Mutational analysis of a helical minibinder against a PIN domain nuclease

An isoleucine near the end of a surface helix lay at the centre of the site addressed on this PIN domain nuclease, with a phenylalanine one turn away and a loop just beyond it. A 65-residue minibinder was modelled against this surface. All structures were computed, and the effect of each mutation was deduced from how a predictive model rated the interface, so nothing here was measured.

Target sequence: MRFLLDTHAFLWWMNDNKRLSDTVRFQIIAAEATFVSAATAWEIATKFRLGKLPEAAAFAHELPARIEAVGFNELAVTVAHGQLAGELHGAPADPFDRMLIAQARLEGLTLISNEALFDMHGIDRLW

Starting binder sequence: SLREKFEKLSKDELWKLLMALRAARLRTEKALAKAGGKDEELQELVEMIDEMIAVAKEILEEYMQ

Structure prediction before any mutation:
């Protein structure tokens, strides 16, 4: 399986947070590929700069190198991703979450997320 | 054998090894792409890393049961 991490799942991975269970962690490490979106990098960098995400201090300034070091792939944002994210009907309102949903759909990735509301958009979600 | 060597590792050691192998796989894959897919030594390294990953995953899965 090929995964896309939502921003919380990525943060919990990087911080060894137990909110990310051992079962889910095994699925992530056993996957063919696990992706981290440029949208997640944008969200983390933005919130860290604003003082709203102190738990990212260890990696917020070197996200590409940190992502590579844990064996995850970068996922670029395309125009098609942006268009679909804008076109989604209903929740969520958060533009970063909308981007992740759009990317998961268009790239055929399973989204690692505890947000059951995302299921309304026809994605595969693991938690 | 490879399996015999990896079976001596604890669950935590195997977990760390698997993460390191996946990171190495990614770096090697990027280097191979930069070489246009034509570096035989990098191709062999990717295949060796894939074998190590497969064995480590099998053993780790047994620990998780």
């Amino acid at each position: 399986m090929r995964f896309l991490l939502d921003t919380h799942a990525f943060l919990w991975w990087m911080n060894d947070n137990k909110r990310l269970s051992d079962t889910v962690r095994f699925q992530i490490i056993a996957a063919e590929a696990t992706f981290v979106s440029a949208a997640t990098a944008w969200e983390i960098a933005t919130k860290f700069r604003l003082g709203k995400l102190p738990e990212a201090a260890a990696f917020a300034h070197e996200l590409p190198a940190r992502i590579e070091a844990v064996g995850f792939n970068e996922l670029a944002v395309t125009v098609a991703h942006g268009q679909l994210a804008g076109e989604l009907h209903g929740a969520p309102a958060d533009p970063f979450d909308r981007m992740l949903i759009a990317q998961a759909r268009l790239e055929g990735l399973t989204l690692i997320s505890n947000e059951a509301l995302f299921d309304m958009h026809g994605i595969d979600r693991l938690w | 054998s490879l399996r015999e060597k990896f079976e001596k590792l604890s669950k935590d050691e195997l977990w760390k090894l698997l993460m390191a192998l996946r990171a190495a796989r990614l770096r090697t894959e990027k280097a191979l792409a930069k070489a246009g897919g034509k570096d035989e030594e990098l191709q062999e390294l990717v295949e060796m890393i894939d074998e190590m990953i497969a064995v480590a995953k099998e053993i780790l899965e047994e620990y998780m049961q």

In the starting model, W15, L18, M19 and R22 of the binder's second helix surrounded target I29, while L26, R27 and K30 reached target E68. The third helix covered target F26 and A30. Each step was made on, and compared with, the best design so far, termed the reference. Mutations always refer to the binder.

The first step, L26S+M64A, decreased predicted affinity. Binder L26 had rested against target E68 and G71, and M64 against target D22 and F26. The variant could not be placed with confidence. Both shorter side chains probably buried less surface, although their effects could not be separated.

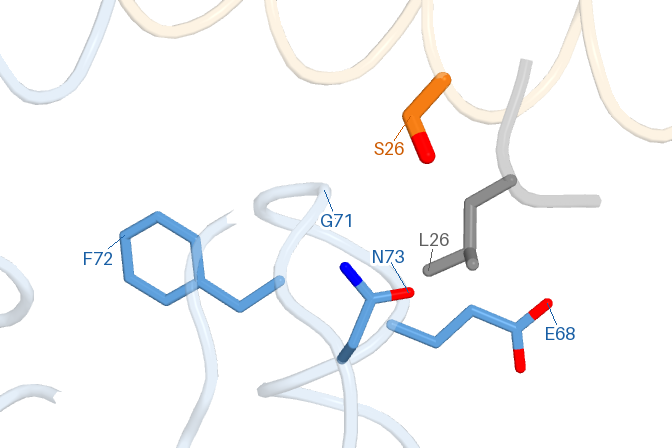
L26S near target E68, G71, F72 and N73, with the old side chain in gray, the new one in orange and target residues in blue. In every panel, a dashed line is a polar contact in that particular model; only those that persist from model to model count as bonds in the text.

With W15Q, predicted affinity fell. The tryptophan had lain across target R25, F26 and I29, and no reliable binding mode emerged without it. A flexible, polar glutamine is presumably a poor cover for this largely nonpolar patch.

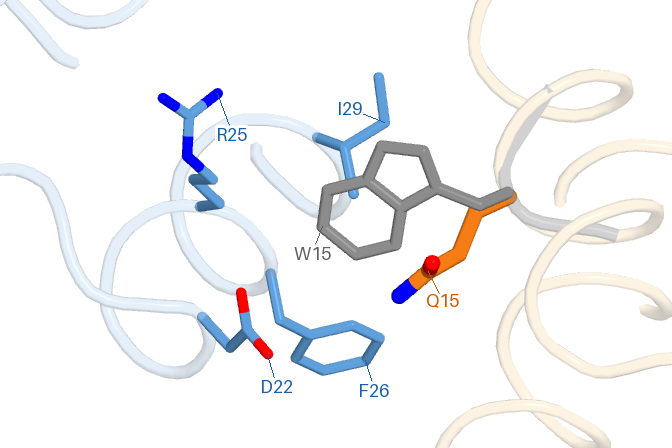
W15Q, overlaid on the earlier design's pose, with target D22, R25, F26 and I29.

M64W lowered predicted affinity. Methionine had fitted against target D22 and F26, whereas the tryptophan variant's position was uncertain. A rigid double ring may have been too bulky for that space.

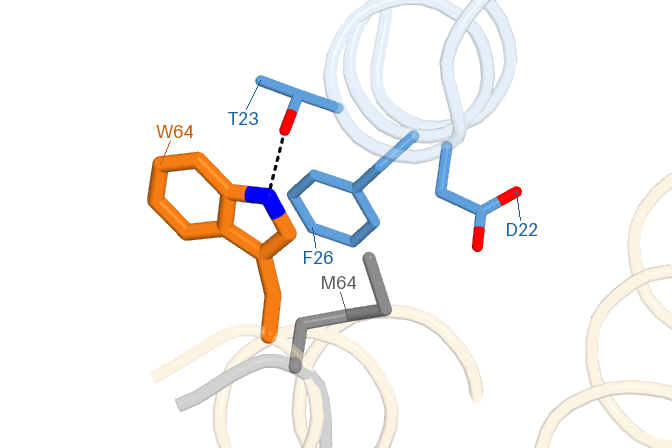
M64W beside target D22, T23 and F26.

M19I+L26R+M64V left predicted affinity essentially unchanged. Binder I19 kept the methionine's contacts with target W13 and I29 and added V70. Binder R26 exchanged the leucine's packing on target E68 and G71 for a hydrogen bond and packing with N73, while V64 still met target D22 and F26. These mutations were either individually neutral or offset one another, and none was retained.

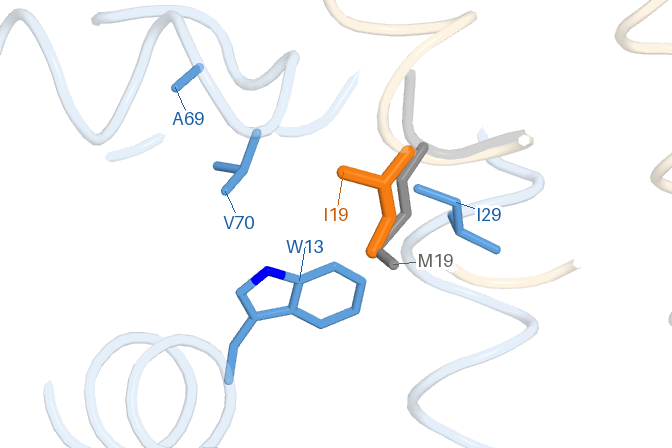
M19I among target W13, I29, A69 and V70.

R22F produced a large decrease in predicted affinity. The arginine had lain along target I29 and donated hydrogen bonds to the backbone of I29 and A31. Phenylalanine cannot bond to the carbonyls exposed where a helix ends, which may explain why no dependable complex was obtained.

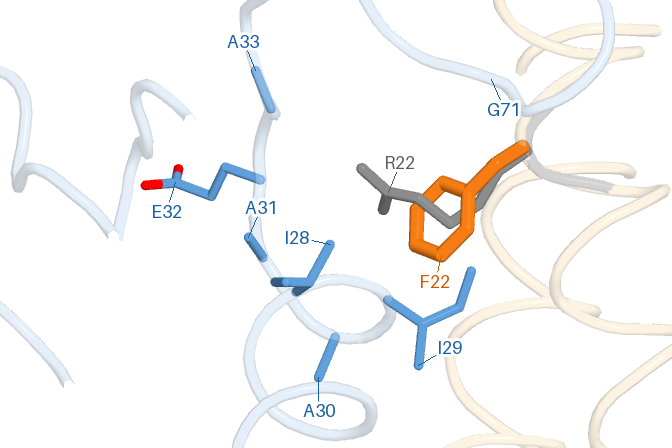
R22F, superimposed on the earlier pose, with target I28 to A33 and G71.

W15F increased predicted affinity greatly and became the reference. The phenylalanine kept contact with target R25 and I29 and, in this model, touched W13 in place of F26. Binder M19 also gained target V70. The smaller ring may have let the helix settle more closely while preserving an aromatic face.

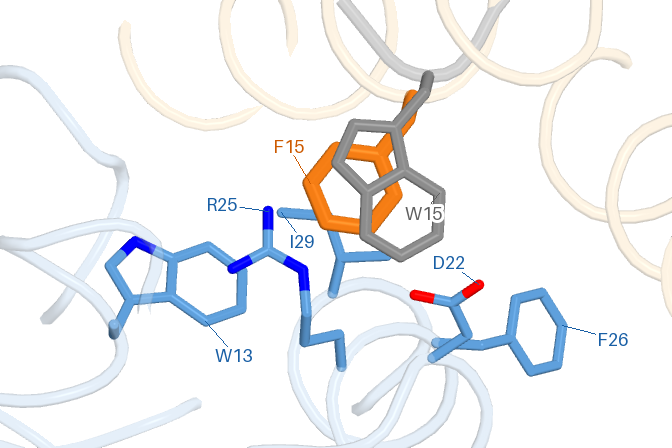
W15F with target W13, D22, R25, F26 and I29.

Predicted affinity dropped sharply with F15M+L26V. Binder M15 touched only target I29, giving up the ring's contacts with W13 and R25, and M64 lost target D22. Binder V26 packed against target E68 and G71, where the leucine had only grazed E68, F72 and N73. The contacts pointed to the missing ring as the likelier cause, without isolating it.

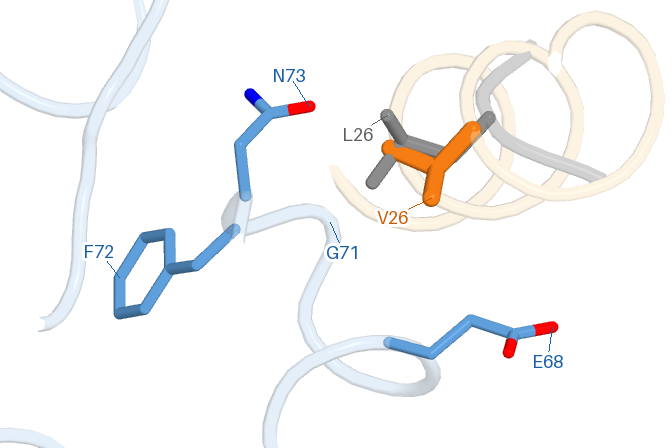
L26V near target E68, G71, F72 and N73.

R22L caused a steep fall in predicted affinity. In this reference the arginine packed against target I29 and hydrogen-bonded to the backbone of A31 and E32. The leucine variant had no well-defined placement. As with phenylalanine, nonpolar bulk apparently could not stand in for those bonds.

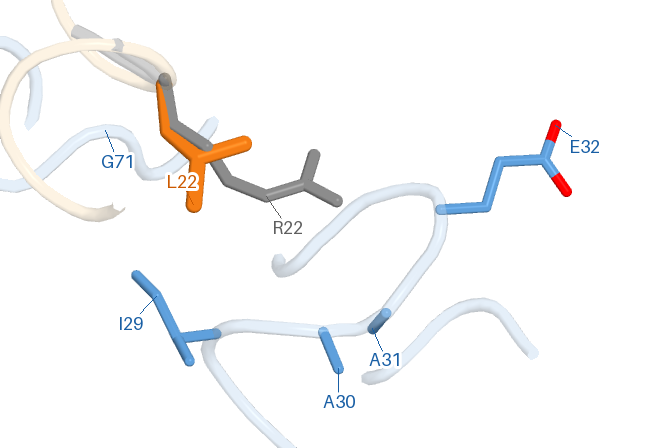
R22L, laid over the earlier pose, with target I29 to E32 and G71.

M19T+E61H raised predicted affinity, and both mutations were carried forward. Threonine kept only target V70 of the methionine's partners, W13, I29 and V70. Histidine lay against target F26, as the glutamate had. With contacts lost and none gained, the interface offered no clear explanation.

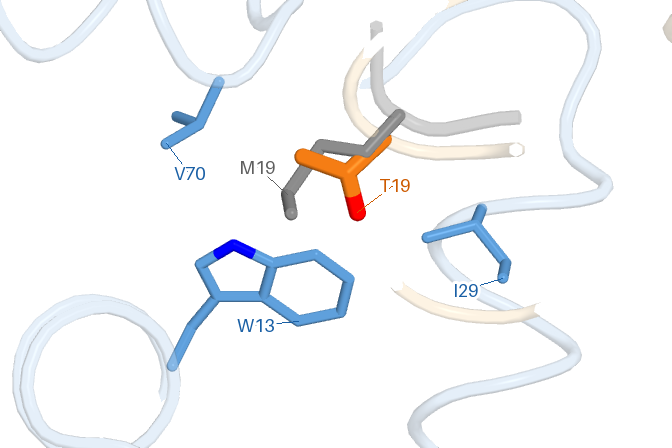
M19T with target W13, I29 and V70.

K34R made no appreciable difference to predicted affinity and was not kept. Neither side chain touched the target consistently, and the positive charge was conserved.

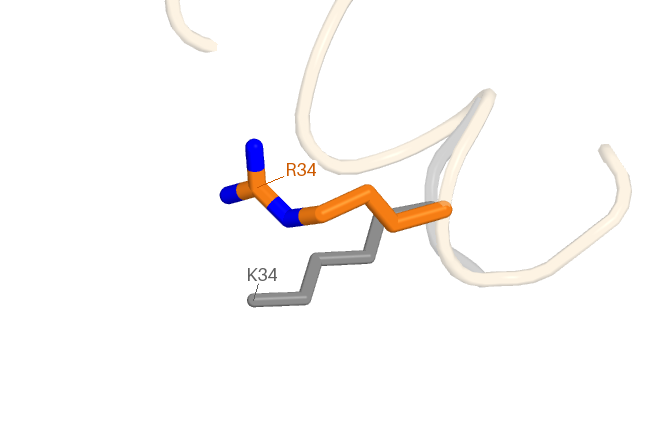
K34R, with no target residue near enough to be drawn.

K57L brought an increase in predicted affinity and entered the reference. The lysine had packed against target A30 and hydrogen-bonded to its backbone. Leucine gave up that bond but covered both target I29 and A30, suggesting that nonpolar packing was worth more here.

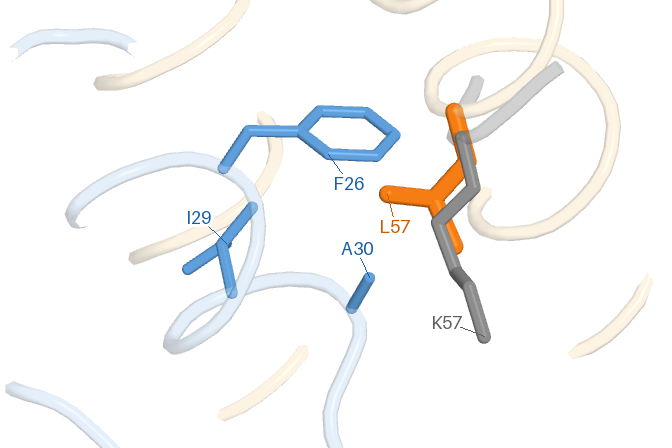
K57L against target F26, I29 and A30.

For K11R+T19V+L57E, predicted affinity decreased markedly. Binder K11 had formed a salt bridge with target D22, T19 had touched target V70, and L57 had covered target I29 and A30. The variant's docking was uncertain. A carboxylate beside nonpolar side chains and backbone carbonyls made E57 a plausible cause, but the other mutations may have contributed.

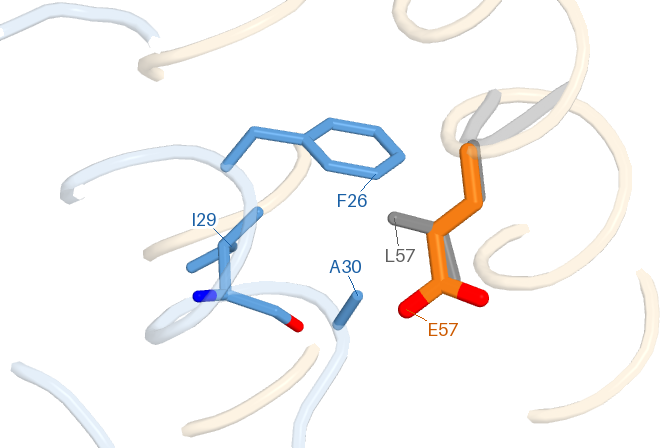
L57E, placed on the earlier design's pose, with target F26, I29 and A30.

The reversion H61E left predicted affinity about level, and histidine stayed. Both residues packed against target F26. This suggested that the earlier gain from M19T+E61H owed more to the threonine, although the background now also included L57.

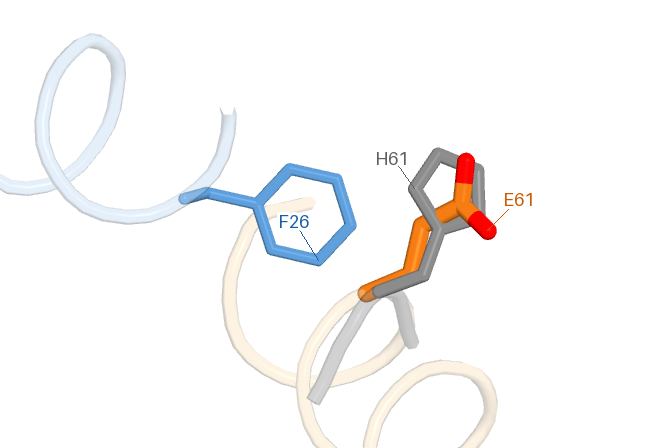
H61E next to target F26.

L18R+A23Q+L57I reduced predicted affinity substantially. Binder L18 had touched target I29, A23 had met target A69, and L57 had spanned target I29 and A30. No trustworthy arrangement was found for the variant. A buried charge at position 18, crowding at 23 or altered branching at 57 could each have been responsible.

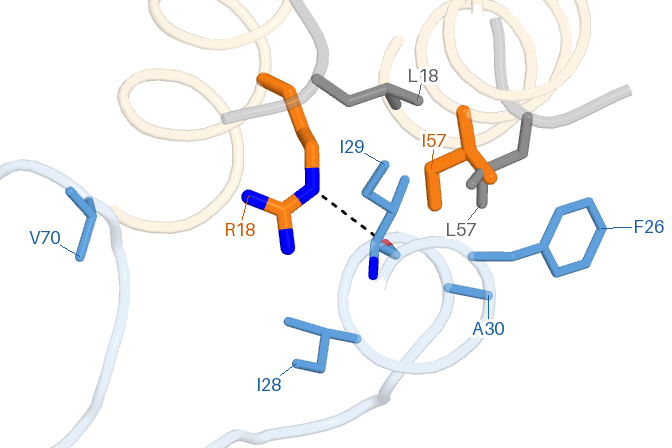
L57I and L18R with target F26, I28, I29, A30 and V70.

L18I+E29R+Y63K increased predicted affinity and gave a new reference. Binder I18 packed against target I29 as leucine had. Binder R29 brushed target E32, where the glutamate had made no lasting contact, and position 63 remained off the interface. Binder R22 lost its bond to the backbone of target E32. A more positive binder might suit the site's acidic residues, but no single mutation could be credited.

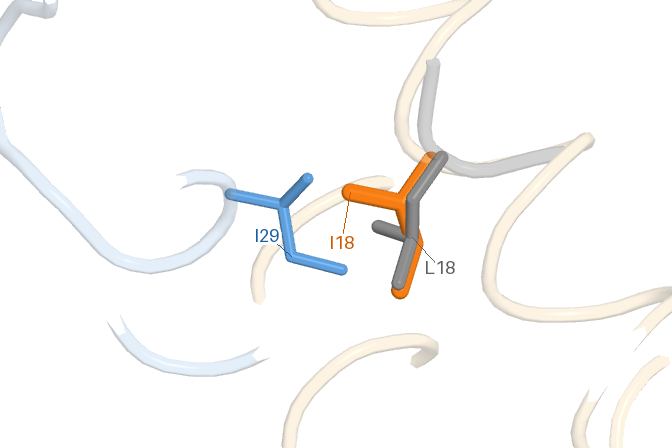
L18I beside target I29.

A large decrease in predicted affinity followed I18Y+L26F+K30F. Binder I18 had contacted target I29, L26 had rested on target E68 and G71, and K30 had formed a salt bridge with target E68. The variant could not be positioned reliably. Phenylalanine could not preserve that charge pair, and the added rings may also have crowded the interface.

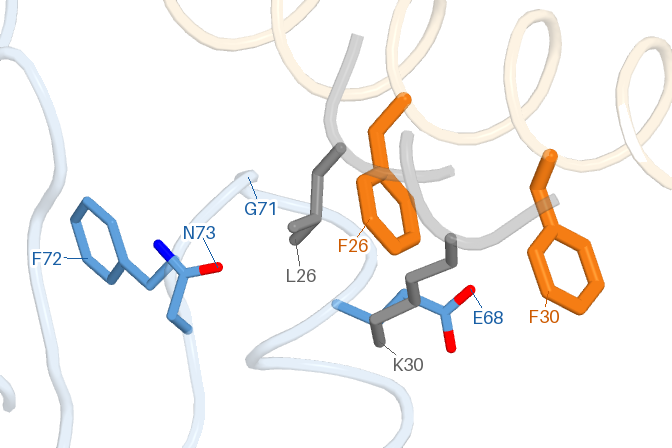
L26F and K30F near target E68, G71, F72 and N73.

F15I decreased predicted affinity. In this reference the ring spanned target D22, R25, F26 and I29, whereas isoleucine reached only I29. Together with the glutamine and methionine variants, this implied that the patch favored a broad aromatic face.

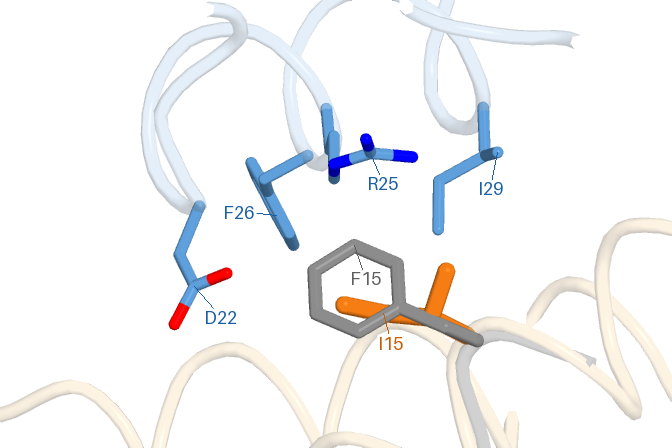
F15I with target D22, R25, F26 and I29.

With I18W, predicted affinity declined steeply. Isoleucine had sat against target I29, and the tryptophan variant lacked a credible binding mode. Space here was probably limited, in keeping with the decreases seen in the combinations containing R18 or Y18.

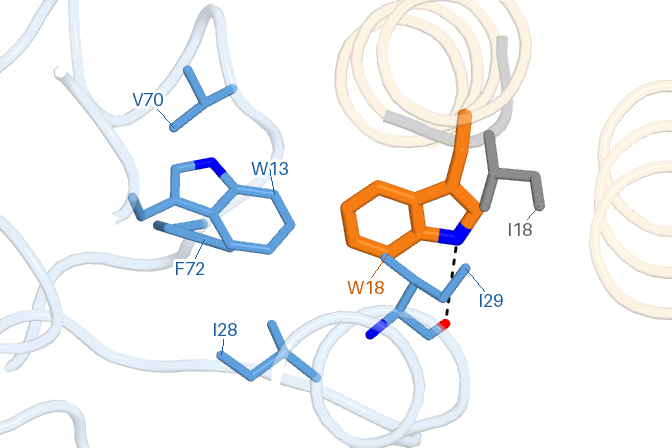
I18W among target W13, I28, I29, V70 and F72.

The best design overall carried W15F+L18I+M19T+E29R+K57L+E61H+Y63K. Its interface was modelled with confidence, and its predicted affinity was far above that of the start.

Final binder sequence: SLREKFEKLSKDELFKLITALRAARLRTRKALAKAGGKDEELQELVEMIDEMIAVALEILHEKMQ

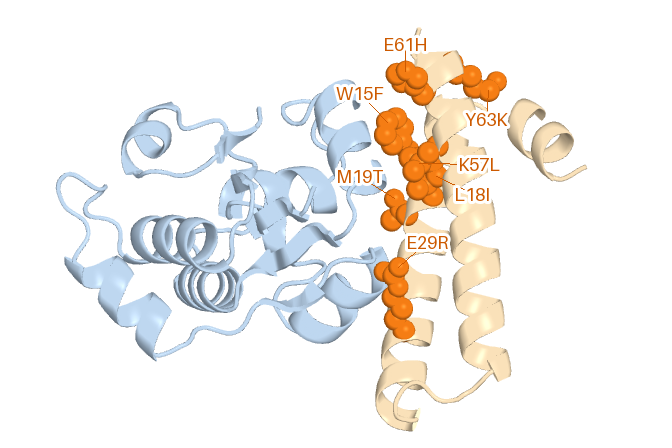
The final complex, with the target in pale blue, the binder in pale orange and side chains differing from the start as orange spheres.

Taken together, the predictions favored close nonpolar coverage of target I29 and F26, anchored by hydrogen bonds to the backbone around the helix end. On the binder, this meant an aromatic residue at position 15, preferably phenylalanine, a compact aliphatic residue at 18, arginine at 22 and leucine at 57. L60, H61 and M64 completed the cover of target F26, with glutamate serving about equally at 61. Threonine at binder position 19 appeared to suit target V70. Binder A23 against target A69, and L26, R27 and K30 around target E68, formed the other flank, though none was tested alone.

The predictions disfavored removing the ring at binder position 15, replacing R22 with a nonpolar residue, and placing tryptophan at 18 or 64. More tentatively, since the evidence came from combined mutations, they argued against a charge at 18, an acid at 57 and loss of the salt bridge between binder K30 and target E68.